# Binder Sequence and Predicted Interface for a Gemmatimonadota DUF4440 Domain-Containing Protein

The target was a DUF4440 domain-containing protein from Gemmatimonadota: MNLVTGNKTYVPALIALLAFSVSLPGTGTAQDDIERAVENAQRSWLDHDMAALVSGSDTVRLRIPGIAPSASLRPGQAARLLEQYVRPTQELSFQVSSLRELSDDHVYAEMVRVYVVKGTDQQREETVLLGFRKIGGRWSLREVRVTP

The starting heavy and light chains, each numbered sequentially from its first residue, were: VH: QVQLVQSGAEVKKPGSSVKVSCKASGGTFINRAIGWVRQAPGQGLEWVGSVYPNANKPNYARKFQGRVTITADKSSNIAYMELTSLRFEDTAVYYCARMERAVTEIIGRKPGPFLGVWGQGTTVTVSS VL: QSALTQPPSASGSPGQSVTISCTGTYNDVRRYNSVSWYQQHAGKVPKLMIFEDSKRPSGVPDRFSGSKSGNTASLTVSGLQAEDEADYYCSSYDSSLSSFVFGGGTKLTVL

Predicted structure:
């Protein structure tokens, strides 16, 4: 990010652009690096496209309000439950706030979700934790946890 | 890399309205709110409101509720602020700014937003 | 409903350190209470100097430092230079109002 002023010479050092909306080239089923996986998750969540969110995953563990604790779900089941969870809301923003690499094949991305409850003017924020695993050279979403 | 470029100065009569534009270039628009801050001559910074371009959802400071409309056009990367029923005390420089959020490596840390990129300002003068 | 209180003025001689305080109300201290600081030279646009209480954007000299303890944030300008003469604003985001709150500003004079 560059800051521009009408002042004398300033060089906007890049603010460490730790909050970003990056569009990566390439579409498709494989996610080759964690940044692309997180960006795809952001886009899927903003569009309420939960099938895309869990695309390429074998199993997904959910911990969201209104769902009984359970073992890992198949992607289609996880998508339906996530769609039901987000259906009464309209997304405003879904930005990464923390990125923690536990190992070269295991990353958690913590997202700040800003949304509005449909039929109201109530803007709310919650934290969504996304657990990613690298399997066969591809990052797959394996966990979604919501912390109100 | 992101720049915000605002529309030019306006001279308006009391009771009329003004619409200021803010175009984002050099980056994506959709996932960040655009805020509006004004500064009357010799005064401090005052929050007017914001819009989330995704869903075109505004928030307005209480003082401006009912007189301000803030919108965004995702396809053109332009945000707008319209202020109606202008009074002489609405004379100010109006800035747009993009809300940013830092990213950490610490799970559970919730960085707060800040205003990282500012437009050059638009002077609105209300006089008879 | 937040208020951020700053002293209206501060001053120092070249080479000295000056600290500007920013004190918030207790009601909003627990929610996204990170503080940012903006420098504004006369007739110019505000410039981000500090975010997340103490972090500097690239290009901001390290003689600008920020801290926060309890409800009070501080901006310290060490090695004061003539070009540091400006207005300084603290700001924080109030999530209950979905709005930024600004302090009243501090005019820093370099003697």
């Amino acid at each position: 990010m560059n800051l521009v002023t009408g002042n004398k010479t300033y060089v906007p050092a890049l603010i460490a652009l730790l909050a970003f909306s990056v569009s990566l080239p390439g579409t498709g089923t494989a996610q080759d690096d964690i940044e692309r996986a997180v960006e795809n998750a952001q886009r899927s969540w903003l569009d309420h496209d939960m099938a895309a969110l869990v695309s390429g995953s074998d199993t997904v563990r959910l911990r969201i309000p209104g769902i009984a604790p359970s073992a890992s779900l198949r992607p289609g089941q996880a998508a339906r439950l996530l769609e039901q969870y987000v259906r009464p809301t309209q997304e405003l923003s879904f930005q990464v706030s923390s990125l923690r690499e536990l190992s070269d094949d295991h990353v958690y991305a913590e997202m700040v979700r800003v949304y509005v409850v449909k039929g109201t003017d109530q803007q709310r924020e919650e934290t969504v934790l996304l657990g990613f695993r690298k399997i066969g050279g591809r990052w797959s979403l394996r966990e979604v946890r919501v912390t109100p | 890399q992101v720049q915000l470029v605002q529309s030019g100065a306006e001279v308006k009569k009391p009771g009329s309205s003004v619409k200021v534009s803010c175009k984002a270039s050099g980056g994506t628009f959709i996932n960040r709110a655009i805020g509006w801050v004004r500064q009357a001559p010799g005064q401090g910074l005052e929050w007017v409101g914001s819009v989330y371009p995704n869903a075109n959802k505004p928030n307005y400071a209480r003082k401006f509720q009912g007189r301000v409309t803030i919108t965004a056009d995702k396809s053109s990367n332009i945000a707008y602020m319209e202020l109606t029923s202008l009074r002489f005390e609405d004379t100010a420089v109006y800035y747009c700014a993009r809300m940013e959020r830092a990213v950490t490596e610490i799970i559970g840390r919730k960085p707060g937003p800040f205003l990282g990129v500012w437009g050059q300002g638009t002077t609105v003068t209300v006089s008879s | 409903q937040s208020a951020l209180t700053q002293p209206p003025s501060a001053s120092g001689s070249p080479g000295q350190s000056v600290t500007i305080s920013c004190t918030g109300t207790y009601n909003d201290v627990r929610r996204y209470n990170s503080v940012s600081w903006y420098q504004q030279h006369a007739g110019k646009v505000p410039k981000l100097m500090i975010f997340e209480d103490s972090k500097r954007p690239s290009g901001v000299p390290d003689r600008f430092s920020g801290s926060k303890s309890g409800n009070t944030a501080s901006l310290t300008v060490s090695g004061l230079q003539a070009e540091d003469e400006a207005d300084y604003y603290c700001s924080s985001y109030d999530s209950s109002l979905s709005s930024f709150v600004f302090g009243g500003g501090t005019k820093l004079t370099v003697l």

All structures and binding outcomes described here were computed, not measured.

## Light-chain loops CDR-L1 and CDR-L2

The first variant combined two light-chain mutations, Val35Ile in CDR-L1 and Lys55Gln in CDR-L2. The binder bearing both was predicted to outperform the starting design, and it became the parent sequence. Light-chain residue 35 had no steady target contact before or after. Light-chain Lys55 had none either, whereas Gln55 formed a hydrogen bond to target Thr5. The modelled pose also shifted, and heavy-chain Thr104 now lay against target Ser98. The new polar contact may have contributed, but the pair did not separate the two mutations.

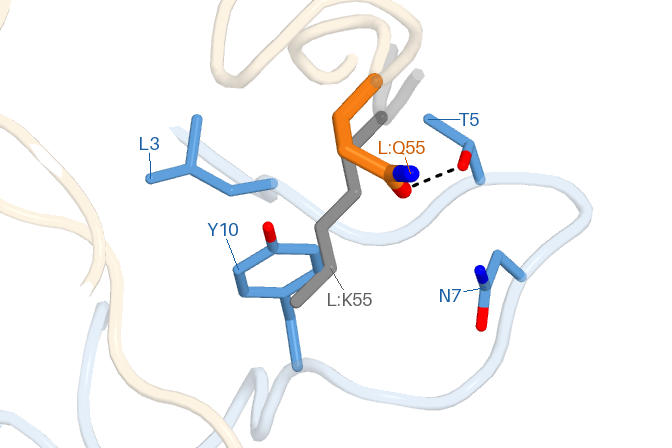
Light-chain Lys55Gln near target residues Leu3, Thr5, Asn7 and Tyr10, with the old side chain in gray, the new one in orange and the target's residues in blue. Throughout, dashed lines are the polar contacts of just the one model drawn; the text follows the consensus of the predictions, so the two can differ.

## CDR-H2 against the target strands

The next variant carried heavy-chain Tyr52Gln in CDR-H2. The mutation seemed, by prediction, to hurt binding severely, and the parent sequence was kept. Heavy-chain Tyr52 had rested against target Leu92, Ser93 and Val114; with Gln52 the binder could not be placed with confidence. A plausible reason is that the amide side chain could not replace the aromatic surface offered to Leu92 and Val114.

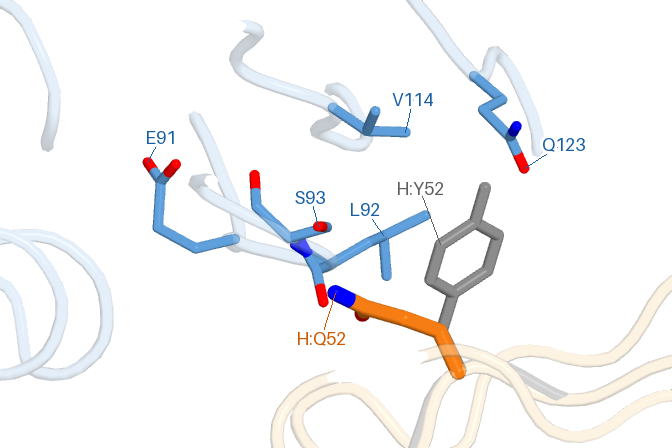
Heavy-chain Tyr52Gln, with the variant laid onto the earlier design's pose, near target residues Glu91, Leu92, Ser93, Val114 and Gln123.

Heavy-chain Tyr52Asn tested a shorter amide at the same position. The predicted change in binding was a large decrease, so the parent sequence again stood. The contacts of Tyr52 with target Leu92, Ser93 and Val114 were once more replaced by no reliable placement. Asn, like Gln, is polar and lacks an aromatic ring, which probably left the same apolar surface poorly covered.

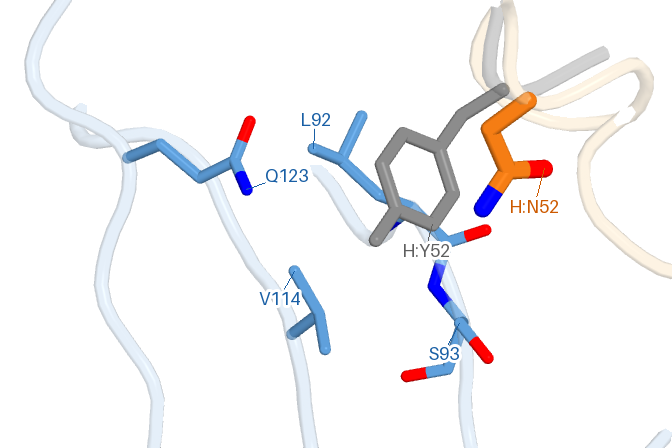
Heavy-chain Tyr52Asn, with the variant laid onto the earlier design's pose, near target residues Leu92, Ser93, Val114 and Gln123.

Two CDR-H2 mutations, heavy-chain Ala55Tyr and Asn59Leu, were then made together. With both in place, the binder was predicted to bind the target much worse, and it was not carried forward. Heavy-chain Tyr55 kept the contact of Ala55 with target Gln90 and added Leu92. Leu59 still lay against target Gln123 but lost the hydrogen bond that Asn59 had made to it. That lost polar contact may have mattered, although the variant did not show which mutation did the damage.

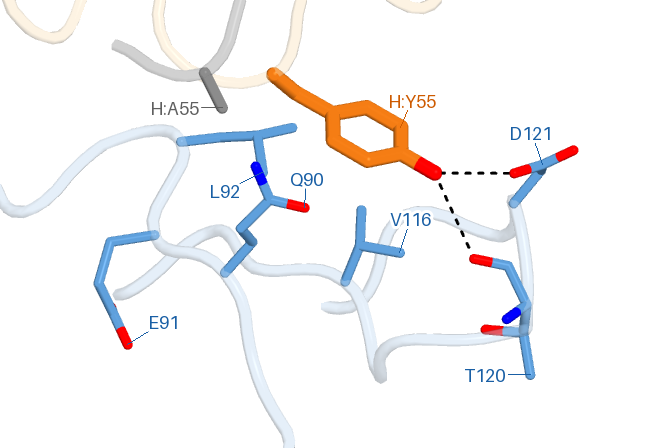
Heavy-chain Ala55Tyr near target residues Gln90, Glu91, Leu92, Val116, Thr120 and Asp121.

## CDR-H1 and the light-chain edge

Heavy-chain Arg32Asn changed a CDR-H1 residue close to target Gln95. The binder bearing it was predicted to outperform the parent sequence, which it replaced. Arg32 had lain against Gln95, while Asn32 made only slight contact. Elsewhere, heavy-chain Ile30 gained a contact with target Leu46, but the backbone hydrogen bond from heavy-chain Asn31 to target Ser93 and the contact of heavy-chain Arg101 with target Val112 were lost. On balance, these contacts did not explain the predicted gain.

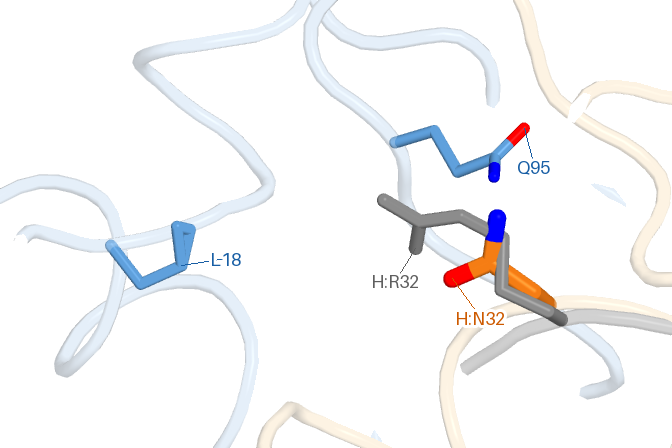
Heavy-chain Arg32Asn near target residues Leu18 and Gln95.

Light-chain Gln55Lys restored the original residue in CDR-L2. The mutation seemed, by prediction, to hurt binding, and Gln55 was retained. Both side chains lay against target Tyr10. The pose shifted, however: heavy-chain Ile30 lost target Leu46, heavy-chain Tyr52 gained Val114, and heavy-chain Thr104 exchanged its packing against Ser98 for a hydrogen bond to the same residue. The contacts gave no clear cause, but the result isolated position 55 and supported Gln over Lys there.

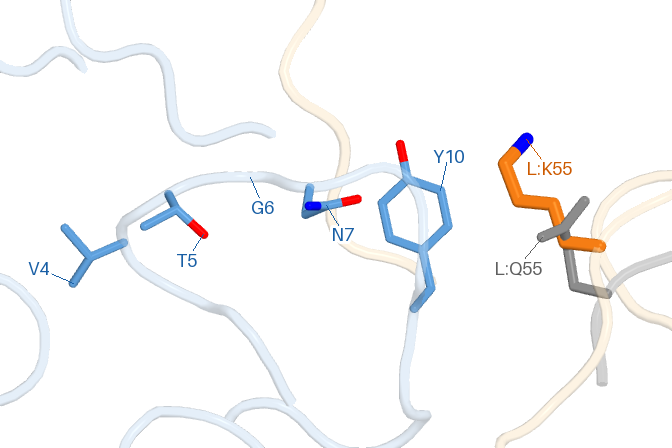
Light-chain Gln55Lys near target residues Val4, Thr5, Gly6, Asn7 and Tyr10.

## CDR-H2 and its neighbors in CDR-H3

Heavy-chain Asn54Leu placed an apolar side chain in CDR-H2. The predicted change in binding was negligible, and the parent sequence stayed as it was. Asn54 had touched target Leu46, and its side chain had hydrogen-bonded to the backbone of target Glu91. Leu54 lost that bond but lay against Leu46, Glu91 and Leu92. The added apolar contact may have offset the missing hydrogen bond.

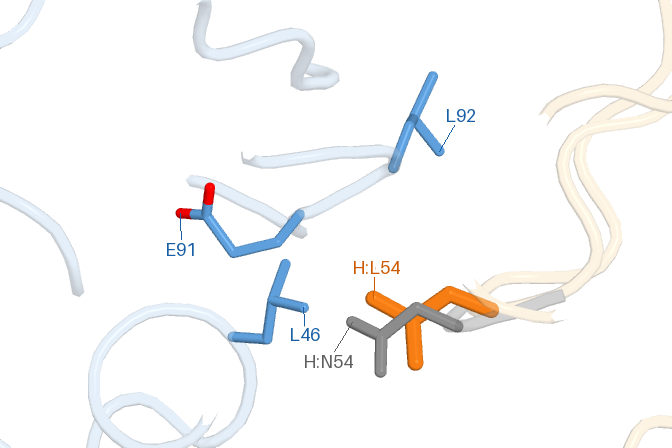
Heavy-chain Asn54Leu near target residues Leu46, Glu91 and Leu92.

Heavy-chain Lys57Tyr in CDR-H2 was paired with Glu100Asp in CDR-H3. With both in place, the binder was predicted to bind the target better, and it became the new parent sequence. Tyr57 kept the contacts of Lys57 with target Leu92 and Val116 but gave up a hydrogen bond to Gln123. Asp100 came only marginally near target Ala13, where Glu100 had made no steady contact. After a shift in pose, heavy-chain Arg101 hydrogen-bonded to target Gln95 and lay against Val112. An aromatic residue probably suited the apolar Leu92 and Val116, but the two mutations were not separated.

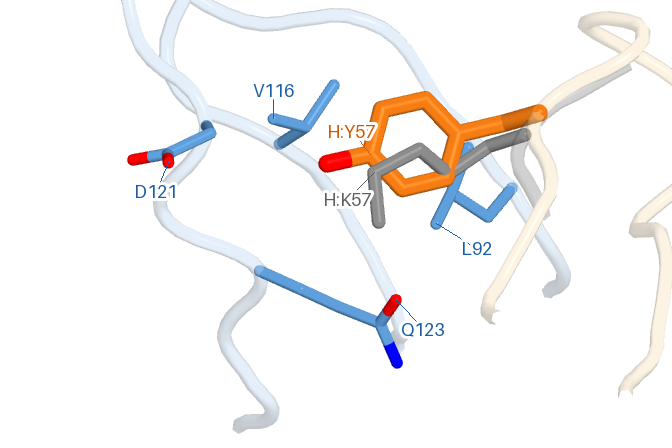
Heavy-chain Lys57Tyr near target residues Leu92, Val116, Asp121 and Gln123.

Another variant joined heavy-chain Arg101Ser in CDR-H3 to light-chain Ser98Asp in CDR-L3. The binder bearing both was predicted to underperform the parent sequence by a wide margin, and it was set aside. Arg101 had formed a salt bridge with target Glu125, a hydrogen bond to Gln95 and a contact with Val112; light-chain Ser98 had hydrogen-bonded to target Gln123. No dependable pose remained for either replacement. Losing the positive charge opposite Glu125 is a likely contributor, though the light-chain mutation could not be excluded.

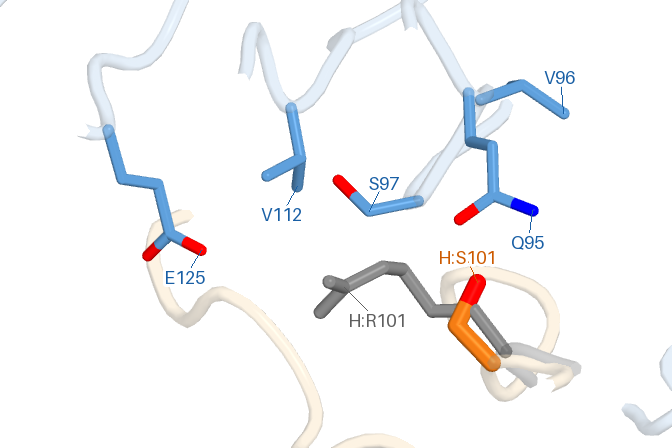
Heavy-chain Arg101Ser, with the variant laid onto the earlier design's pose, near target residues Gln95, Val96, Ser97, Val112 and Glu125.

Heavy-chain Asn54Glu was combined with light-chain Tyr32Phe in CDR-L1. Together the mutations seemed, by prediction, to hurt binding, and neither was kept. Glu54 still touched target Leu46 and gained a salt bridge with Arg43, but it lost the hydrogen bond to the Glu91 backbone and sat near the like-charged Asp47. Light-chain Phe32 lost a slight contact with target Glu125. The pose shifted, giving heavy-chain Asn31 new contacts with target Gln42 and Gln95 while Arg101 lost its hydrogen bond to Gln95. Repulsion from Asp47 may have offset the new salt bridge.

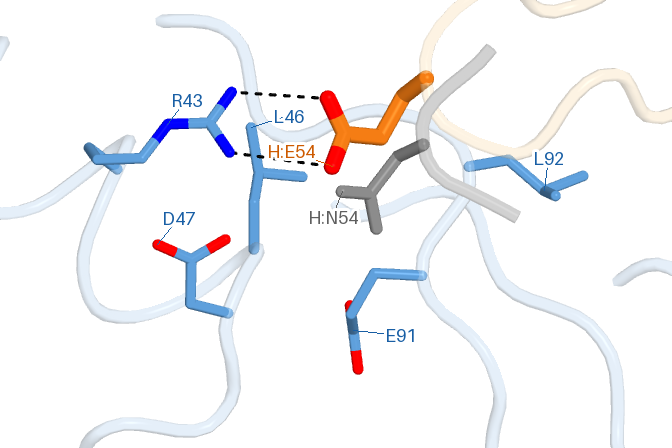
Heavy-chain Asn54Glu near target residues Arg43, Leu46, Asp47, Glu91 and Leu92.

## CDR-H3 along the target strands

Heavy-chain Glu105Ile and Gly108Asn were introduced together in CDR-H3. The predicted change in binding was a large decrease, and the parent sequence was unchanged. Glu105 had only grazed target Val4, Thr5, Leu99 and Arg100, and Ile105 had no steady contact. Asn108 lost the backbone hydrogen bond that Gly108 had made to target Glu110. The shifted pose also cost contacts at heavy-chain Arg101 and Thr104. The bulkier side chain at position 108 may have disturbed this close backbone contact, but the pair left its share unresolved.

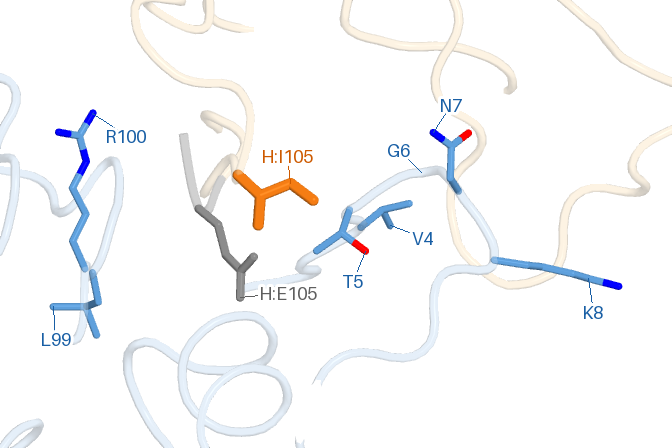
Heavy-chain Glu105Ile near target residues Val4, Thr5, Gly6, Asn7, Lys8, Leu99 and Arg100.

Heavy-chain Ala102Trp and Thr104His changed two nearby CDR-H3 residues. With both in place, the binder was predicted to bind the target much worse, and it was not adopted. Ala102 had lightly touched target Ala13, Val96 and Ser97; Trp102 kept only a slight contact with Ser97. His104 preserved the backbone pairing with Ser97 and Leu99 and added hydrogen bonds around Ser97 and Ser98, but lost the one to Thr9. The bulk of Trp and His may have fitted poorly here, with the effect of each unknown.

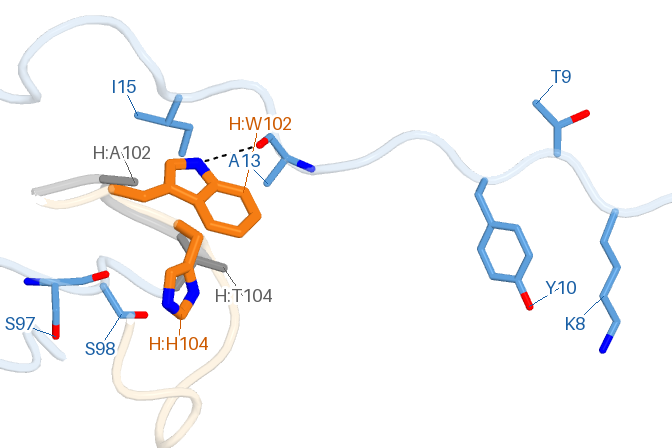
Heavy-chain Thr104His and Ala102Trp near target residues Lys8, Thr9, Tyr10, Ala13, Ile15, Ser97 and Ser98.

Heavy-chain Glu105Trp was tested alone. The binder bearing it was predicted to underperform the parent sequence, which was retained. Trp105 paired with target Thr9 through the backbone and lay against Thr9, Tyr10 and Val11, far more contact than Glu105 had made. Heavy-chain Val103 and Thr104 and light-chain Glu52 also gained hydrogen bonds nearby. The modelled contacts therefore did not explain the predicted loss.

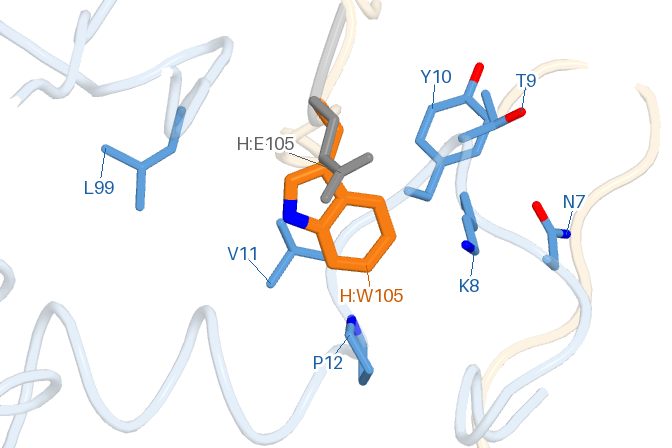
Heavy-chain Glu105Trp near target residues Asn7, Lys8, Thr9, Tyr10, Val11, Pro12 and Leu99.

## The CDR-L2 periphery and the heavy-chain core

Light-chain Ser58Thr made a small change in CDR-L2. The mutation seemed, by prediction, not to matter for binding, and the parent sequence was kept. Neither residue had a steady target contact, which is consistent with the neutral result.

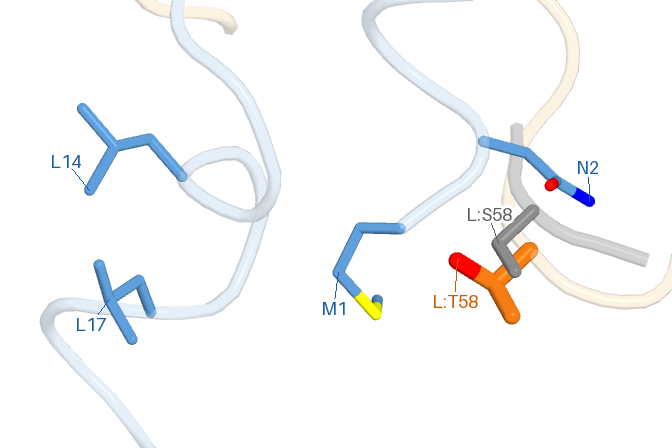
Light-chain Ser58Thr near target residues Met1, Asn2, Leu14 and Leu17.

Heavy-chain Ala55Pro in CDR-H2 was combined with Val103Thr in CDR-H3. The predicted change in binding was a large decrease, and the parent sequence stood. Ala55 had lain against target Gln90, and Val103 against Val96 and Ser98; the variant gave no trustworthy placement for either new residue. Thr is more polar than Val and may have suited Val96 less well, but Pro55 could equally have been responsible.

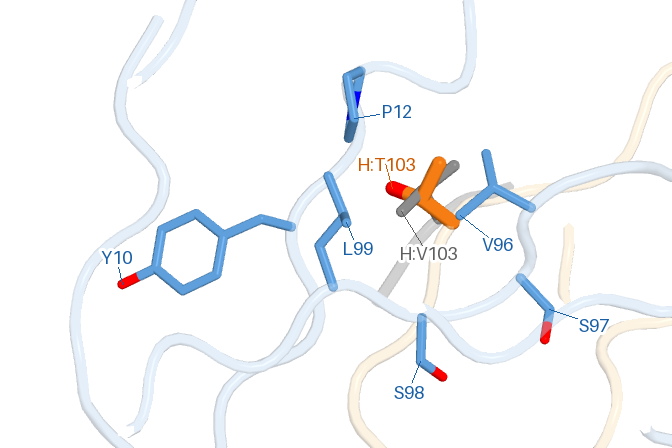
Heavy-chain Val103Thr, with the variant laid onto the earlier design's pose, near target residues Tyr10, Pro12, Val96, Ser97, Ser98 and Leu99.

## What this target wants from a binder

The overall best design carried heavy-chain Arg32Asn, Lys57Tyr and Glu100Asp with light-chain Val35Ile and Lys55Gln, and was predicted to bind far better than the start: VH: QVQLVQSGAEVKKPGSSVKVSCKASGGTFINNAIGWVRQAPGQGLEWVGSVYPNANYPNYARKFQGRVTITADKSSNIAYMELTSLRFEDTAVYYCARMDRAVTEIIGRKPGPFLGVWGQGTTVTVSS VL: QSALTQPPSASGSPGQSVTISCTGTYNDVRRYNSISWYQQHAGKVPKLMIFEDSQRPSGVPDRFSGSKSGNTASLTVSGLQAEDEADYYCSSYDSSLSSFVFGGGTKLTVL

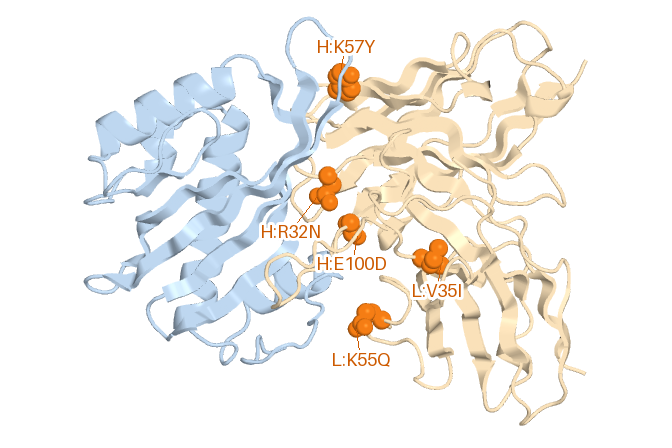
The whole final complex, with the target in pale blue, the binder in pale orange and the side chains that differ from the start as orange spheres.

The predictions favored an aromatic residue at heavy-chain position 52, against target Leu92 and Val114; the polar amides Gln and Asn each failed there alone. Tyr57 beside Leu92 and Val116 also appeared favorable, though it arrived with Asp100. Position 54 accepted Asn or Leu, whereas Glu, tested with a light-chain change, was disfavored.

In CDR-H3, the predictions favored keeping Arg101 opposite Glu125, a small residue at 102, Val103 near Val96, Thr104 beside Ser97 to Leu99, and Gly108 at Glu110. Each was changed only alongside another residue, so these preferences remain provisional. The same caution covers Ala55 and Asn59 in CDR-H2 and light-chain Ser98. Glu105 was better left in place: Trp alone was predicted to weaken binding despite its added contacts.

At the edges, Asn was favored over Arg at heavy-chain position 32 and Gln over Lys at light-chain position 55, while light-chain position 58 tolerated Ser or Thr. Overall, the predictions advised against polar replacements on the apolar strand surface, loss of the positive charge facing Glu125, and judging a mutation by the amount of contact alone.